Interviewer: What surface of the target does the binder cover?

Designer: The target is a DUF6292 domain-containing protein from Actinoplanes. The binder, a nanobody, covers several strands and an adjoining loop, where aromatic and aliphatic side chains lie among charged ones. All structures and outcomes here are computed, and none has been tested by experiment.

Interviewer: The target sequence is: MTPWEYLRAVAEALEAAGVAVADWRADDDEGWIPFDRARPSAVTWDYDQAGLGWSAQTGWYLLLITSPGRRVSRPLPATATAEPSVVVAAVLDCR

The starting nanobody is: QVQLVESGGGLVQPGRSLRLSCAASGYDLDMYKIAWYRQAPGKQRELVASINLLEITKYADSVKGRFTISRDNGKNTVYLQMNSLKPEDTAVYYCNVMSSDYWGQGTQVTVSS

Computed backbone of the complex, before any changes:
Amino acid sequence: MTPWEYLRAVAEALEAAGVAVADWRADDDEGWIPFDRARPSAVTWDYDQAGLGWSAQTGWYLLLITSPGRRVSRPLPATATAEPSVVVAAVLDCR
Amino acid sequence: QVQLVESGGGLVQPGRSLRLSCAASGYDLDMYKIAWYRQAPGKQRELVASINLLEITKYADSVKGRFTISRDNGKNTVYLQMNSLKPEDTAVYYCNVMSSDYWGQGTQVTVSS
Repeated sequence: MTPWEYLRAVAEALEAAGVAVADWRADDDEGWIPFDRARPSAVTWDYDQAGLGWSAQTGWYLLLITSPGRRVSRPLPATATAEPSVVVAAVLDCR
Repeated sequence: QVQLVESGGGLVQPGRSLRLSCAASGYDLDMYKIAWYRQAPGKQRELVASINLLEITKYADSVKGRFTISRDNGKNTVYLQMNSLKPEDTAVYYCNVMSSDYWGQGTQVTVSS
């Protein structure tokens, strides 16, 4: 499974679990899935922007952004090859 | 719709500097990995520098120590500072969001005596 296919699978699993996502992208080393703040979602954040980052080397993390572009990252307990359901569970547990 | 505009290119002598800008409208660059690419005539487009979501930067070996990619928090702009320019740096330079199919017109950099 390519990183592109893996990120797509995680994004689809998030939507199926009620977590609204706006996009997904990946290259060989990294990916990200921004949350869609315009739609109802099972998770919300008190930040201007939020989403997931993925690193092929270190795994999944939550990215939270305040204006003007201040960034906070929080590692998730999901490895770079974790099943999509494990990533979804980690996201829901961060509420 | 993604609208990325490259600027800051020009004709300069070897050893001089230029700063390229990548500006976005209708698109929040803070949520994306941004990269600069370049393409010389008859060659494939190559990655020059990238800055990821955590502000971590990477560089092609040919530009390390000479080029610096940076992000301006709040101006929705990414820069490429190019120092100690060489004739081999002559190319059209493009910025892009990671893995995007969209490419702008780019900005021409020509390094010649």

Numbering runs sequentially along each chain, without an antibody scheme. Each step is compared with the reference, the best design so far. What comes of M98->N, in CDR3?

Designer: The predicted effect is neutral, so the reference stays. Methionine rests against target A26, D27 and W32, whereas the shorter, polar asparagine lies against target R25. Binder Y32 also loses touch with target W32. Those particular contacts appear dispensable here.

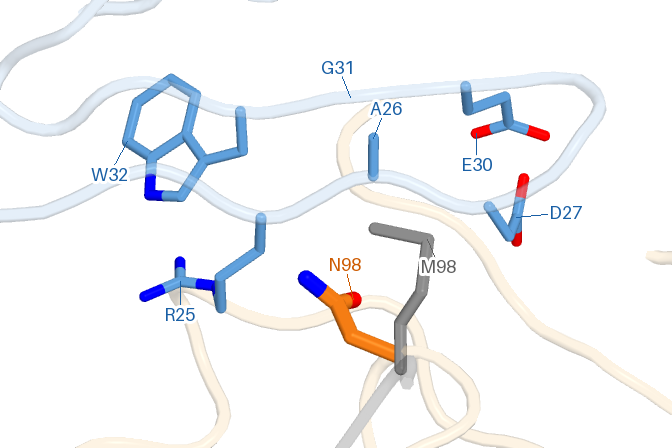
M98->N near target R25, A26, D27 and W32, with the old side chain gray, the new one orange and target residues blue. Here and below, any dashes link polar atoms that lie close in one sampled model; a bond that most other predictions lack is treated as absent in the text.

Interviewer: And L54->N, in CDR2?

Designer: It is expected to reduce affinity and is dropped. Leucine packs against target Y61. Asparagine keeps that contact and adds hydrogen bonds to target Y61 and S73, but these may not repay the cost of taking an amide out of water.

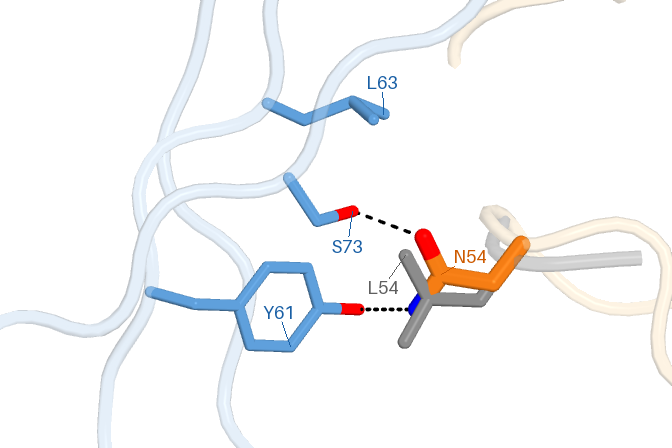
L54->N beside target Y61, L63 and S73.

Interviewer: What about its neighbor, L53->G?

Designer: Affinity is expected to stay about the same, and leucine remains. Glycine gives up the packing on target W32 and L63, and binder N52 stops packing on target E30. The hydrogen bond to target R71 survives because it uses the binder's backbone, which may explain the tolerance.

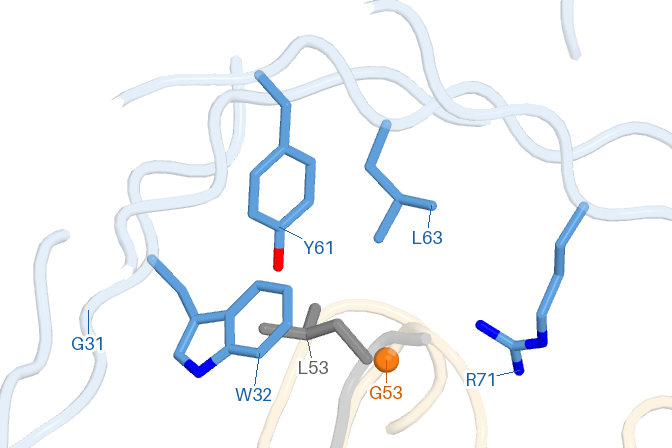
L53->G with target W32, Y61, L63 and R71.

Interviewer: How does S100->I fare, in CDR3?

Designer: It is computed to be favorable and enters the reference. Neither serine nor the larger, hydrophobic isoleucine holds a steady contact with the target, so the contacts don't explain the gain.

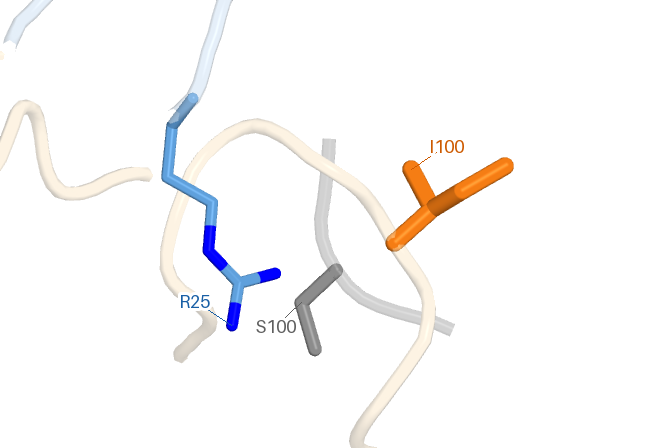
S100->I near target R25.

Interviewer: What happens with Y27->L + E55->D + S99->Q, one mutation in each CDR?

Designer: The predicted effect is positive, and all three carry forward. Serine 99 only lies against target R25. Glutamine reaches along target R25, A26 and D27, hydrogen bonding to D27 and the backbone of E30. Binder D55 keeps the salt bridge to target R71 without glutamate's packing, and L27 loses tyrosine's faint touch on target D23.

The pose shifts too, with binder M31 trading target P34 and A50 for packing on W32 and a backbone hydrogen bond to R25. Glutamine's reach is a plausible cause of the gain, but no mutation is isolated.

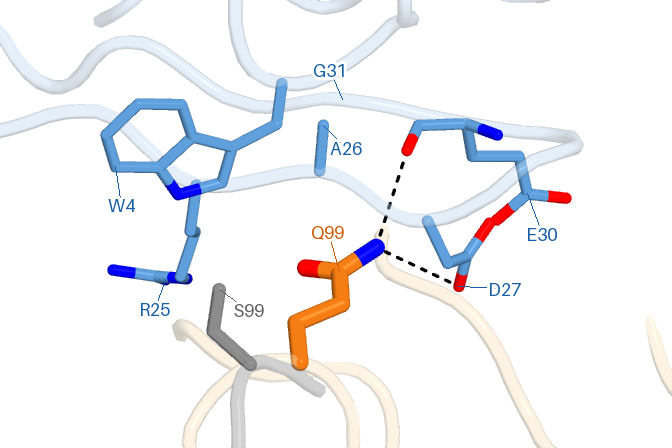
S99->Q with target R25, A26, D27 and E30.

Interviewer: What about N52->R + D55->Y + Q99->I, in CDR2 and CDR3?

Designer: That combination is computed to be strongly unfavorable and is discarded. No reliable binding geometry emerges. In the reference, binder N52 hydrogen bonds to target E30, D55 pairs with target R71, and Q99 hydrogen bonds to target D27. Arginine may be too long, tyrosine lacks the charge, and isoleucine has no polar group, so any could contribute.

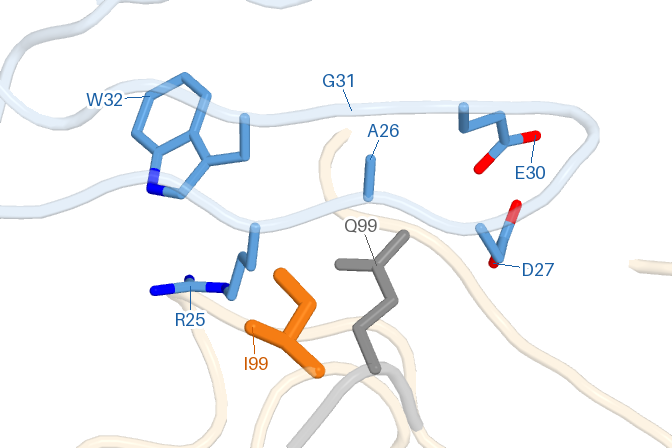
Q99->I laid onto the reference pose, with target R25, A26, D27 and E30.

Interviewer: And I100->V, in CDR3?

Designer: The predicted effect is neutral, leaving isoleucine in place. Both branched side chains only graze target R25, so trimming one carbon probably alters little at the interface.

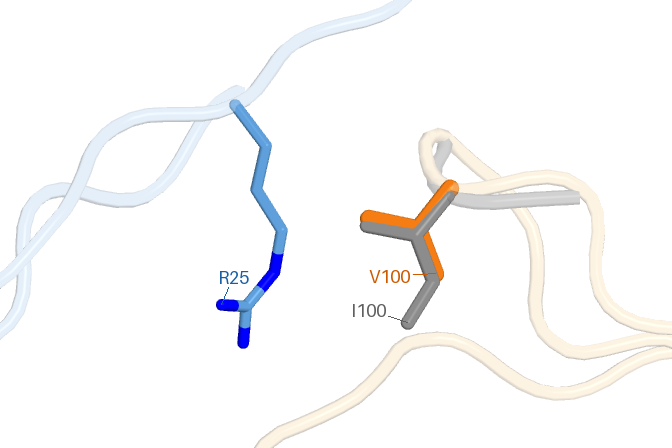
I100->V near target R25.

Interviewer: How about D30->W + L53->N + D55->Q, in CDR1 and CDR2?

Designer: They are expected to reduce affinity sharply, and none is kept. The model cannot place this binder with confidence. Binder D30 and D55 both form salt bridges with target R71 in the reference, and both charges disappear, while a polar group replaces the leucine against target W32 and L63. Leaving the arginine without its acids is a likely cost, though the mutations can't be separated.

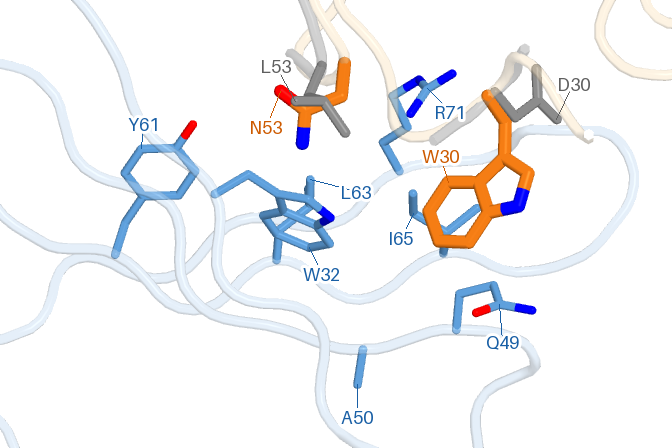
L53->N and D30->W laid onto the reference pose, with target W32, L63, I65 and R71.

Interviewer: What does M31->Q + Y32->S + L54->F do, in those same loops?

Designer: The predicted effect is strongly negative, so the reference stands. Glutamine 31 adds hydrogen bonds to target W32 and Q49 but loses methionine's contact with I65. Serine 32 hardly reaches target R25, where tyrosine packs. Phenylalanine 54 keeps target Y61 and adds S73. Lost packing in CDR1 may outweigh the additions, but this step can't assign the blame.

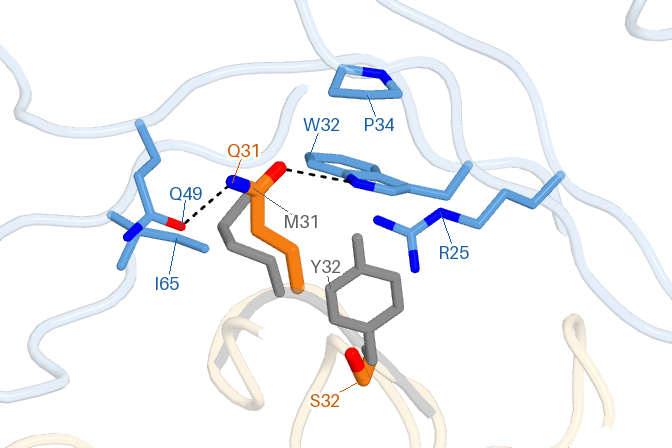
M31->Q and Y32->S with target R25, W32, Q49 and I65.

Interviewer: And K33->H alone, in CDR1?

Designer: It is computed to be highly unfavorable and is set aside. Lysine forms salt bridges with target D27 and E30, while histidine yields no dependable pose. Being shorter and mostly uncharged, histidine probably cannot satisfy that acidic pair.

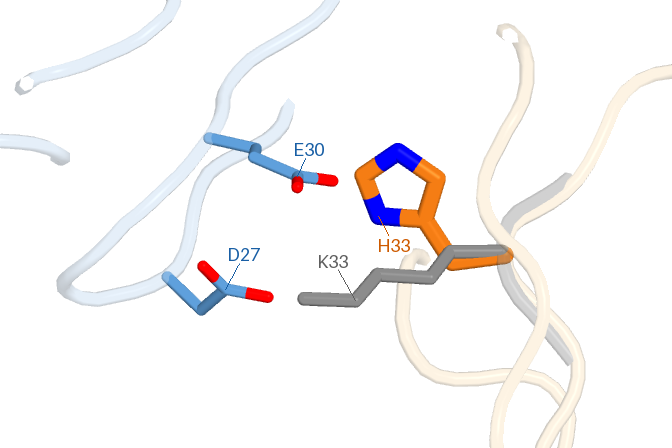
K33->H laid onto the reference pose, with target D27 and E30.

Interviewer: What follows from Y32->R + N52->L + L53->F, across CDR1 and CDR2?

Designer: Affinity is expected to fall steeply, and the reference is unchanged. The binder's placement becomes uncertain. Arginine would put a positive charge where tyrosine lies against target R25, leucine cannot copy asparagine's hydrogen bond to target E30, and phenylalanine adds bulk by target W32 and L63. Each is a possible cause.

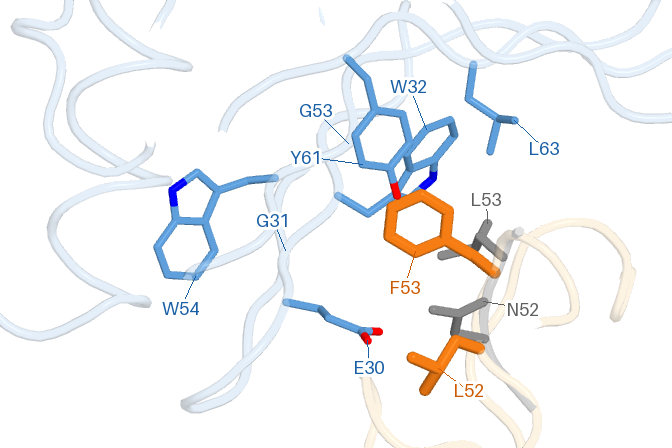
L53->F and N52->L laid onto the reference pose, with target E30, W32, Y61 and L63.

Interviewer: What about L27->Y + D55->E + Q99->G, which restores two starting residues?

Designer: The predicted effect is negative, and they are not adopted. Glycine 99 only brushes target R25 and A26, losing glutamine's hydrogen bonds. Binder Y27 grazes target R25, E55 keeps the salt bridge and regains packing on target R71, and Y32 recovers target D23 and W32. The result fits a useful role for glutamine, without separating it from the two reversions.

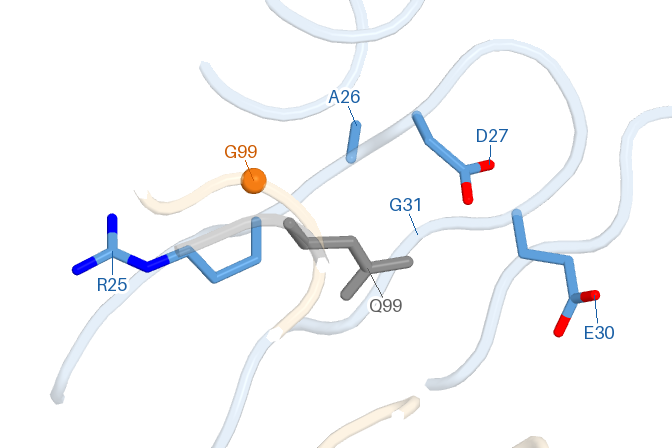
Q99->G with target R25, A26, D27 and E30.

Interviewer: How does N52->W fare by itself, in CDR2?

Designer: This mutation is computed to be severely unfavorable, so asparagine stays. The small amide packs against target E30 and hydrogen bonds to it, whereas tryptophan leaves no trustworthy model of the complex. The large ring probably doesn't fit there.

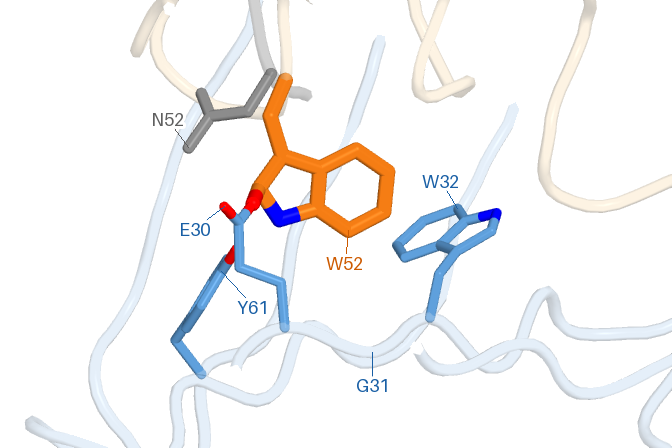
N52->W laid onto the reference pose, with target E30, W32 and Y61.

Interviewer: And I100->S, returning that CDR3 position to its starting residue?

Designer: It is expected to enhance affinity and gives the new reference. Either side chain only skims target R25, but the pose shifts. Binder D28 gains packing on target Q49, D30 on target I65, and M31 on target P34, while M31 leaves target R25 and W32.

The opposite swap is favorable in the starting design, so the preference may depend on the mutations carried since. The position's own contacts explain neither result.

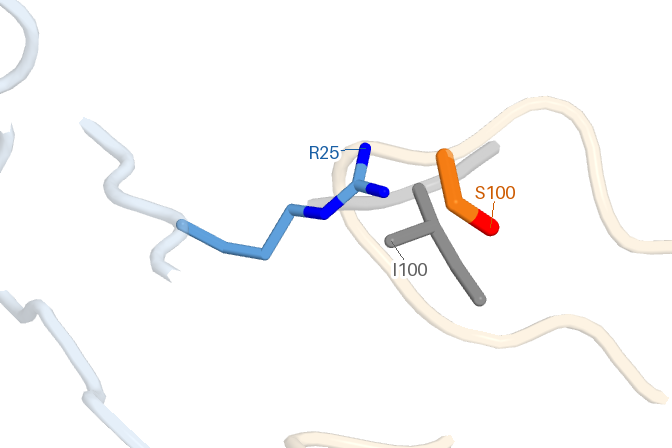
I100->S near target R25.

Interviewer: What comes of M31->F + N52->D + L53->Y, in CDR1 and CDR2?

Designer: The predicted effect is very negative, with no convincing pose, and they are dropped. Flexible M31 fits against target P34, Q49, A50, L63 and I65, and L53 against target W32, Y61 and L63. Rigid rings may crowd those surfaces, and aspartate 52 would face the like charge of target E30. Their shares are unknown.

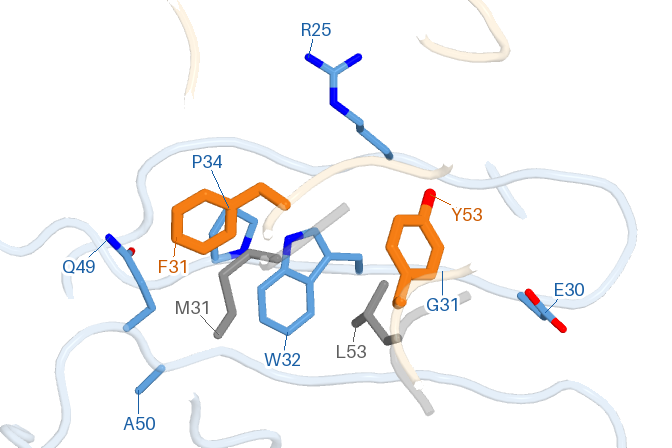
M31->F and L53->Y laid onto the reference pose, with target W32, P34, Q49 and A50.

Interviewer: What about Y32->S on its own, in CDR1?

Designer: A large reduction in affinity is expected, so tyrosine is retained. In this reference it hydrogen bonds to target D23 and packs against D23, R25, W32 and P34. Serine scarcely touches R25, and contacts rearrange elsewhere in the binder. The isolated loss suggests that this spot needs the ring's reach, and that the same mutation contributes to the earlier M31->Q + Y32->S + L54->F result.

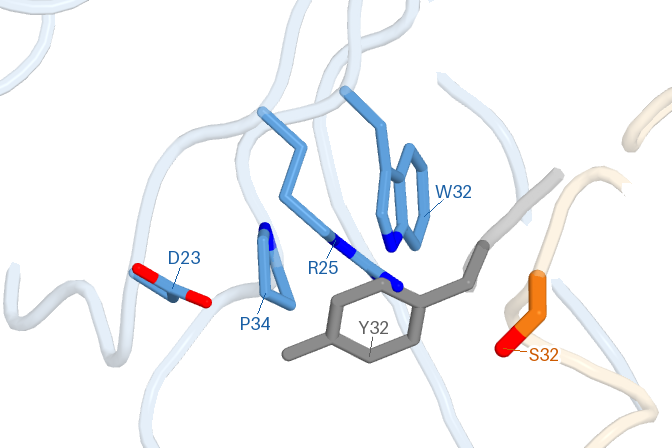
Y32->S with target D23, R25, W32 and P34.

Interviewer: And Y32->F + D55->Q + S100->G, across the three CDRs?

Designer: Together they are computed to be strongly unfavorable and are not kept. The pose shifts, and phenylalanine packs only on target R25, lacking the hydroxyl that bonds to target D23. Glutamine 55 touches target R71 without a salt bridge, and glycine 100 loses serine's faint contact. Either lost polar interaction could matter.

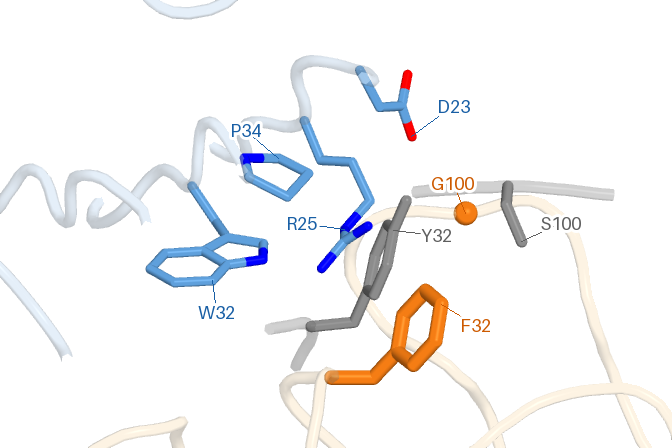
Y32->F and S100->G with target D23, R25, W32 and P34.

Interviewer: Which design comes out best overall?

Designer: The one carrying Y27->L + E55->D + S99->Q, with serine back at position 100. Its modelled interface is confident, and it is expected to enhance affinity greatly over the start.

Its sequence is: QVQLVESGGGLVQPGRSLRLSCAASGLDLDMYKIAWYRQAPGKQRELVASINLLDITKYADSVKGRFTISRDNGKNTVYLQMNSLKPEDTAVYYCNVMQSDYWGQGTQVTVSS

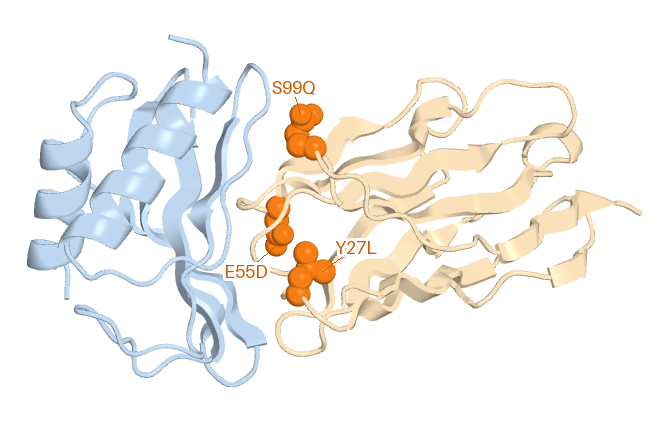
The final complex, with the target pale blue, the binder pale orange and side chains that differ from the start as orange spheres.

Interviewer: So what does this target want from a binder?

Designer: The predictions favor matched polar partners around a nonpolar patch. Single mutations give the clearest support to binder K33, a long positive side chain for target D27 and E30; Y32, a hydroxyl-bearing ring spanning target D23, R25 and W32; and N52, a small amide for target E30. Leucine at 54 is preferred to asparagine against target Y61.

Grouped mutations suggest, less firmly, keeping acids at binder 30 and 55 for target R71, flexible methionine at 31 by target I65, and glutamine at 99 along the target's R25 to D27 loop. Binder 53 and 98 tolerate the smaller residues tried in the starting design, and 100 appears to depend on context.

The predictions argue against bulk at 52, shrinking 32, removing the charges that meet the target's own, and assuming that extra hydrogen bonds make up for a hydrophobic side chain.